Scientist: The surface this antibody Fv covers on rabbit cystatin C runs from the end of a helix across neighbouring loops and a little of one strand.
The target is: ARTRQSPRLLGGLEDVDAQEKDVQRALGFAESEYNKGSNDRYHSRALQVVRARRQIVSGVKYYLDVLIGRTTCTKTQTNLANCPFHDQPDLQRKMLCSFEIYSVPWLNKISLLKSDCQNA
The starting binder is: VH: QVELVQSGAEVKKPGESLKISCKGSGYNFSEVVFGWVRQAPGKGLEWMGEIILPYDITEYSPSFQGQVTISADKSISTAYLQWSSLKASDTAMYYCARGATDQIQFDYWGQGTLVTVSS VL: DIALTQPASVSGSPGQSITISCTGTSSDIGSSTSVSWYQQHPGKAPKLMIYEVSKRPSGVSNRFSGSKSGNTASLTISGLQAEDEADYYCSSFDNSLKSLVFGGGTKLTVL

Colleague: Computation, not measurement, supplies both the structures and the verdicts on binding. HC and LC mark the binder's heavy and light chains, and unmarked residues belong to the target. Numbering is sequential along each chain.

Scientist: Would isoleucine in place of HC Thr101 hurt the binder's grip?

Colleague: Yes, predicted binding is far weaker. This CDR-H3 threonine rests against Tyr42 and hydrogen-bonds to Arg70 and the Arg41 backbone. Isoleucine yields no reliable pose, perhaps because it adds bulk and removes the hydroxyl.

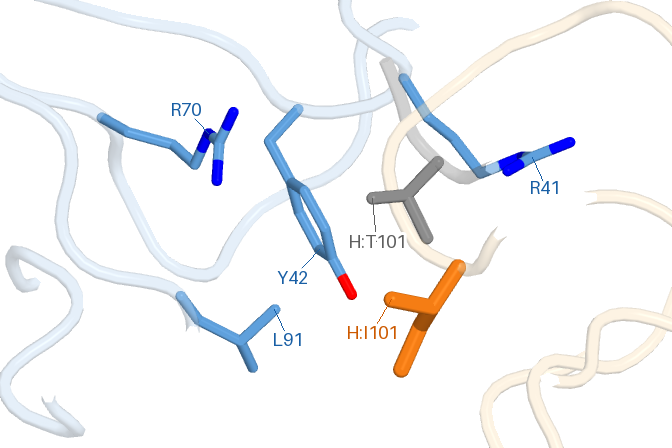
Isoleucine (orange) in place of HC Thr101 (gray), with target Arg41, Tyr42 and Arg70 (blue). Here and below, any dashes link polar atoms that lie close in one sampled model; the description keeps to bonds found in a majority of the models.

Scientist: Would glutamate in place of HC Thr101 outcompete the incumbent, our best design so far?

Colleague: No, it is predicted to lose. Glutamate lies against Tyr42 and Leu91 but makes neither of threonine's hydrogen bonds, suggesting that polarity alone is insufficient.

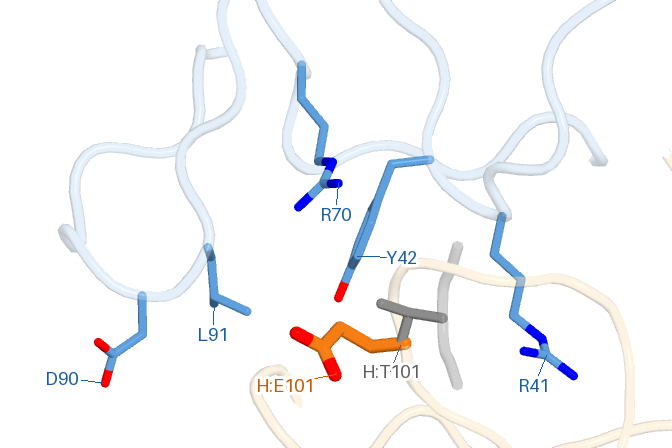
Glutamate in place of HC Thr101, with Tyr42, Arg70 and Leu91.

Scientist: Take tyrosine in place of HC Glu31, glutamate in place of HC Ile52 and leucine in place of LC Glu52. Improvement or liability?

Colleague: A severe predicted liability, with no trustworthy pose. In the incumbent, HC Glu31 pairs with Arg70 and Arg93, HC Ile52 sits against Arg41, and LC Glu52 grazes Asn39. The blame cannot be apportioned.

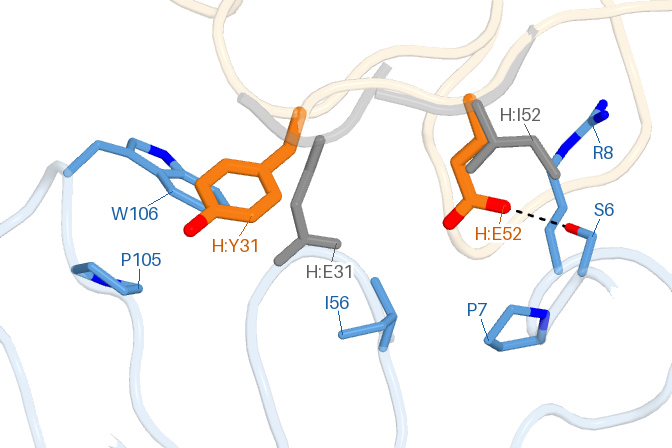
Glutamate and tyrosine in place of HC Ile52 and HC Glu31, the old binder overlaid on the new pose, with Arg8 and Trp106.

Scientist: With valine in place of HC Ile57 and asparagine in place of LC Glu52, does binding go down?

Colleague: Yes, steeply in the prediction. The original residues touch Thr74 and, faintly, Asn39. Both get shorter, but without a dependable pose the cause is unclear.

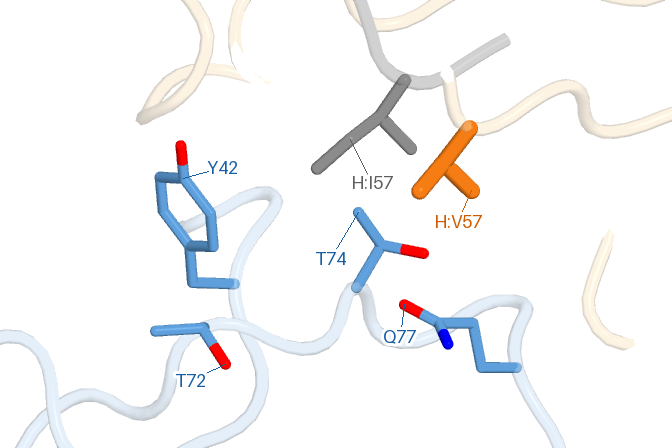
Valine in place of HC Ile57, with Thr72 and Thr74.

Scientist: Does glutamine in place of HC Asp102 lose or gain affinity?

Colleague: It loses predicted affinity. A salt bridge to Arg93 becomes a hydrogen bond, and packing against Asp40 disappears. Negative charge probably suits this arginine-rich patch.

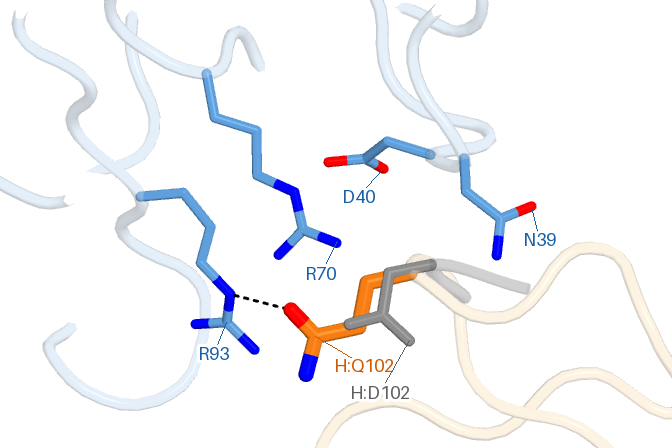
Glutamine in place of HC Asp102, with Asp40, Arg70 and Arg93.

Scientist: Do aspartates in place of HC Glu50 and HC Ala100 weaken or strengthen the association?

Colleague: They weaken it, as modelled. The shorter HC Asp50 keeps the salt bridge to Arg41 but loses the packing, while HC Asp100, like alanine, only brushes that arginine. Reach may matter, though neither substitution is isolated.

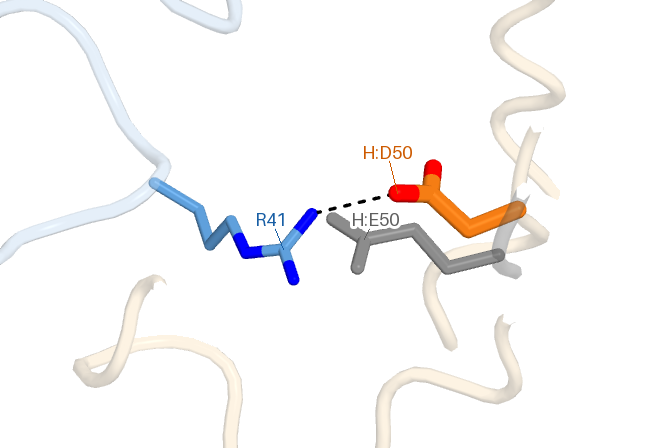
Aspartate in place of HC Glu50, with Arg41.

Scientist: Would serine in place of HC Thr101, threonine in place of LC Ser31 and asparagine in place of LC Thr33 hurt the grip?

Colleague: No, predicted binding improves, making this the incumbent. HC Ser101 stays against Tyr42 and hydrogen-bonds to it instead of Arg41 and Arg70. In CDR-L1, LC Thr31 remains peripheral, and LC Asn33 keeps the bond to the Gly37 backbone but drops Asn39. Any of the three could be responsible.

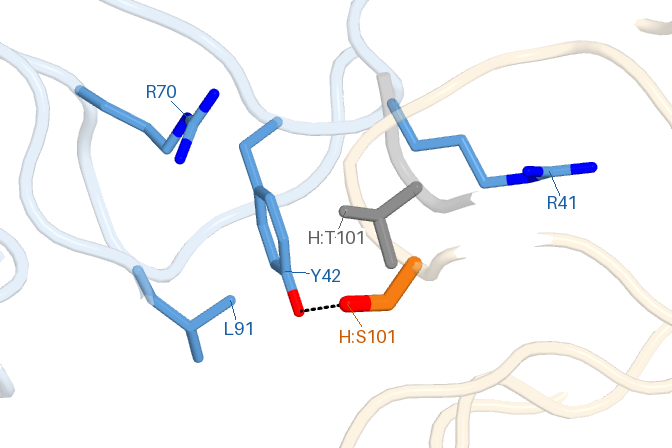
Serine in place of HC Thr101, with Arg41, Tyr42 and Arg70.

Scientist: Would glutamine in place of HC Ile57 outcompete that incumbent?

Colleague: No, it is expected to lose. This CDR-H2 position trades packing against Thr74 for hydrogen bonds to Thr74 and Gln77. Nearby HC Tyr55 stops packing against Tyr42 and Thr72, which may outweigh them.

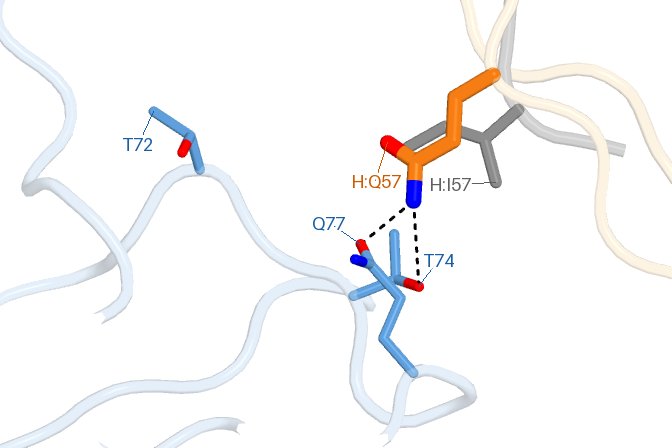
Glutamine in place of HC Ile57, with Thr74 and Gln77.

Scientist: Does glutamine in place of LC Thr31 improve binding, or is it a liability?

Colleague: Neither; it is predicted to be about neutral, so threonine stays. Both merely skim Lys36 and Gly37 at the helix end.

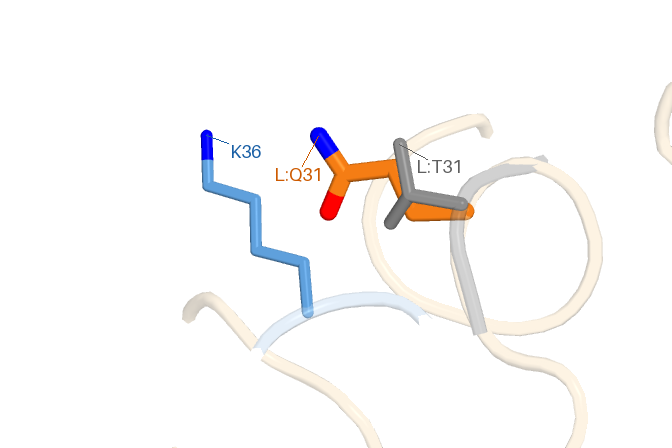
Glutamine in place of LC Thr31, with Lys36.

Scientist: With glutamine in place of HC Ile57 and arginine in place of HC Ala100, does binding go down?

Colleague: No, computed binding goes up, and both carry forward. Glutamine now preserves the Thr74 packing and bonds to the Thr72 backbone. Since glutamine alone loses, arginine makes the difference in this pairing. Its contacts don't explain why: it makes the same backbone hydrogen bond to Arg41 as alanine.

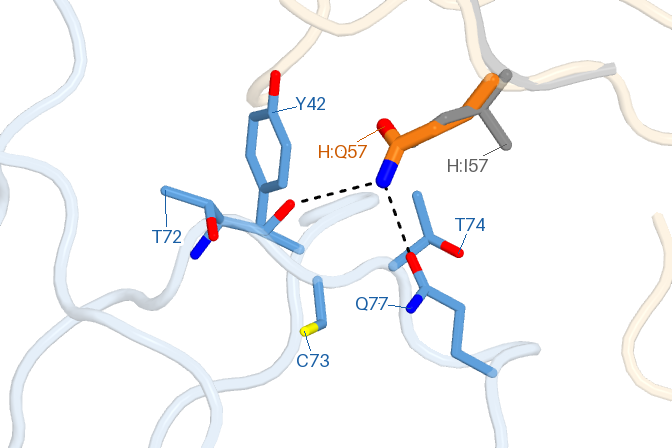
Glutamine in place of HC Ile57, with Thr72 and Thr74.

Scientist: With phenylalanine in place of HC Glu31 and isoleucine in place of HC Ser101, is affinity lost or gained?

Colleague: Predicted affinity falls sharply. The glutamate only grazes Asp90, and the serine rests against Tyr42. Both replacements reach Leu91, but HC Pro54 loses that residue and HC Ile52 loses Arg41. The added bulk may displace existing packing.

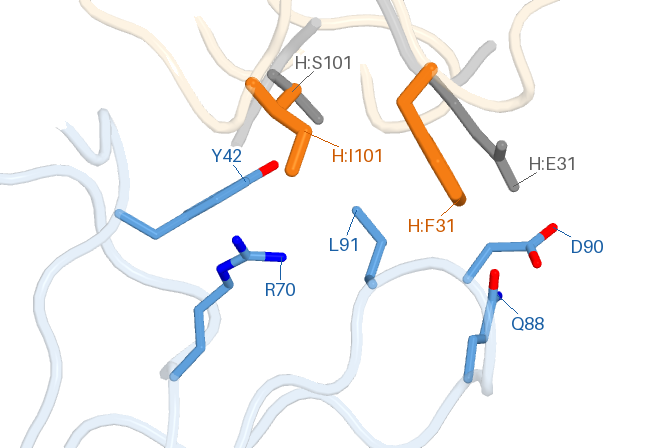
Isoleucine and phenylalanine in place of HC Ser101 and HC Glu31, with Tyr42 and Leu91.

Scientist: Does lysine in place of HC Tyr55 weaken or strengthen the association?

Colleague: It strengthens the modelled association, and this variant becomes the incumbent. Tyrosine leans on Thr72 and His86, whereas lysine lies along Tyr42 and Thr72 and hydrogen-bonds to Gln77 and the Thr72 backbone. A slimmer polar side chain may suit this loop better than a ring.

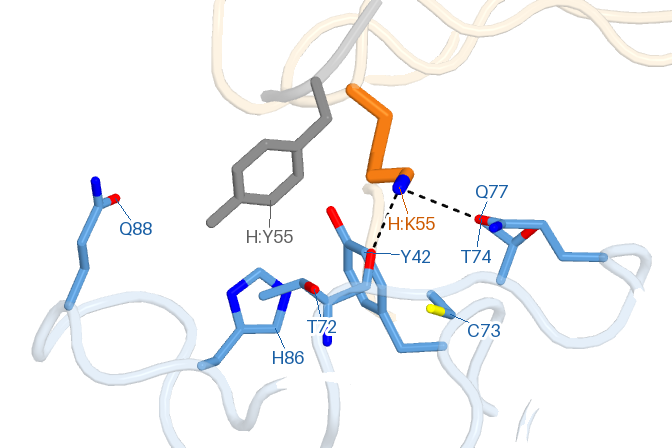
Lysine in place of HC Tyr55, with Tyr42, Thr72, Gln77 and His86.

Scientist: Would glutamine in place of HC Ile52 hurt the grip?

Colleague: Yes, predicted binding is much weaker, and no credible pose emerges. Isoleucine sits against Arg41, probably offering a nonpolar surface that an amide cannot replace.

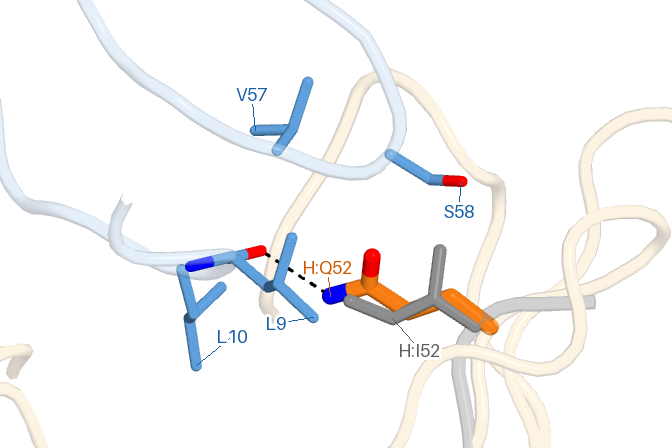
Glutamine in place of HC Ile52, the old binder overlaid on the new pose, with target Leu9, Leu10 and Val57.

Scientist: Would tryptophan in place of HC Glu50, with glutamine in place of LC Glu52, outcompete the incumbent?

Colleague: No, it is predicted to lose. Tryptophan touches Arg41 without the salt bridge, and glutamine touches Asn39 without the incumbent's hydrogen bond. Either loss could matter.

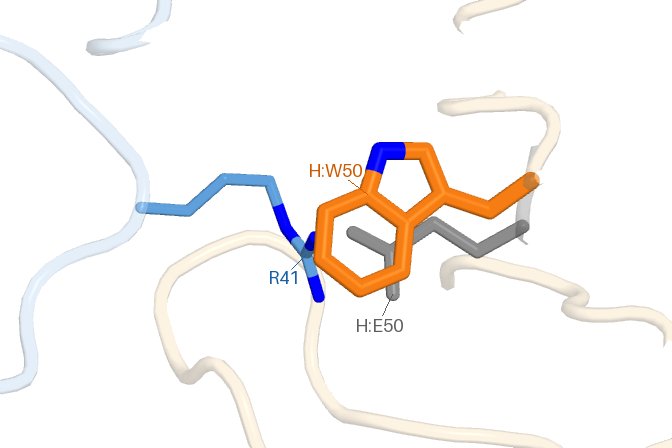
Tryptophan in place of HC Glu50, with Arg41.

Scientist: Take threonine in place of HC Lys55, serine in place of HC Glu59 and asparagine in place of HC Gln103. Is affinity lost or gained?

Colleague: Computed affinity is about level, so the incumbent stays. Threonine gives up lysine's hydrogen bonds, serine retains the Thr76 contacts, and asparagine keeps the Arg41 bond while adding a backbone bond to Asn39. HC Glu31 gains salt bridges to Arg70 and Arg93, possibly compensating.

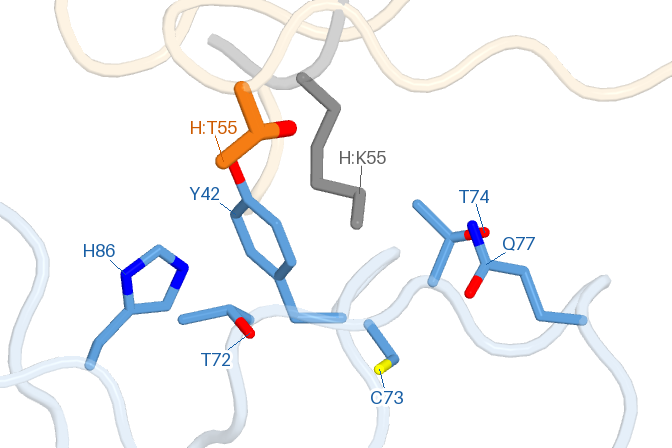
Threonine in place of HC Lys55, with Tyr42, Thr72 and Gln77.

Scientist: Do tyrosine in place of HC Lys55, valine in place of HC Gln57 and serine in place of LC Thr31 weaken or strengthen the association?

Colleague: Together they weaken it in the prediction. Tyrosine bonds to His86 instead of Thr72 and Gln77, and valine cannot keep glutamine's bond to Thr74. Those losses plausibly outweigh serine's closer contact with Lys36.

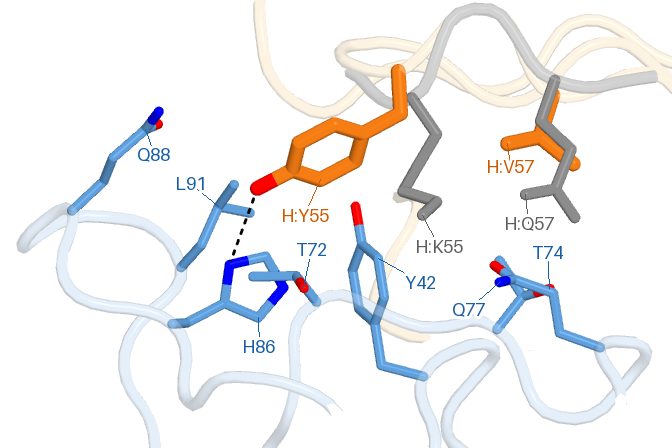
Tyrosine and valine in place of HC Lys55 and HC Gln57, with Thr72, Thr74 and His86.

Scientist: Would glutamine in place of HC Glu50 and leucine in place of HC Gln103 hurt the grip?

Colleague: Yes, predicted binding is far weaker, with no reliable pose. Both original residues hold Arg41, through a salt bridge and a backbone hydrogen bond respectively. Losing the charge is a likely cause, though leucine may contribute.

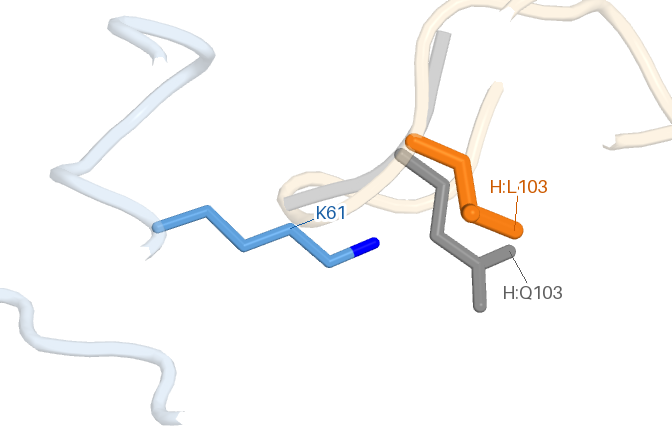
Leucine in place of HC Gln103, the old binder overlaid on the new pose, with Lys61.

Scientist: Which design is best overall?

Colleague: The one carrying HC Lys55, HC Gln57, HC Arg100, HC Ser101, LC Thr31 and LC Asn33. It is predicted to bind far better than the start, with a confidently modelled interface.
Its sequence is: VH: QVELVQSGAEVKKPGESLKISCKGSGYNFSEVVFGWVRQAPGKGLEWMGEIILPKDQTEYSPSFQGQVTISADKSISTAYLQWSSLKASDTAMYYCARGRSDQIQFDYWGQGTLVTVSS VL: DIALTQPASVSGSPGQSITISCTGTSSDIGTSNSVSWYQQHPGKAPKLMIYEVSKRPSGVSNRFSGSKSGNTASLTISGLQAEDEADYYCSSFDNSLKSLVFGGGTKLTVL

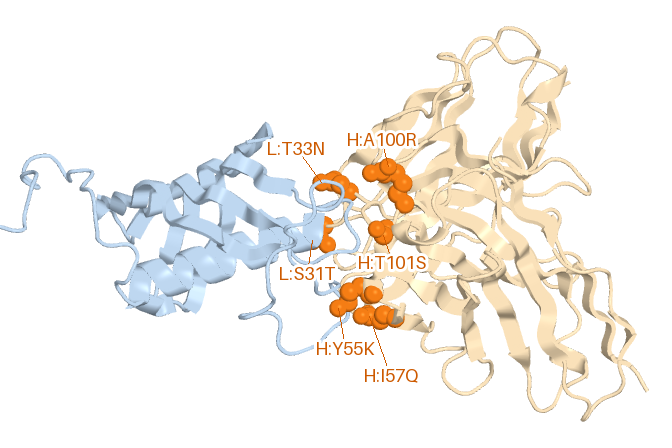
The final complex, with the target pale blue, the binder pale orange and the substituted side chains as orange spheres.

Scientist: What does this target want from a binder?

Colleague: The predictions favor surrounding Arg41 with a full-length acid at HC Glu50, nonpolar packing from HC Val33 and HC Ile52, and backbone hydrogen bonds from CDR-H3. They also favor a small hydroxyl side chain at HC position 101, against Tyr42, and an acid at HC position 102, near Arg70 and Arg93.

Along the loop from Thr72 to Gln77, lysine does better than tyrosine at HC position 55, although threonine is tolerated alongside other substitutions. HC Gln57 is favored only when accompanied by HC Arg100. The light chain supplies polar contacts from Lys36 to Asn39, with some freedom at LC position 31.

The predictions argue against enlarging HC position 101, making HC Ile52 polar or neutralizing HC Asp102. Every variant replacing HC Glu50 also loses, though each carries a second substitution. Extra hydrogen bonds or hydrophobic contacts are no guarantee of better predicted binding when neighbouring residues lose their packing.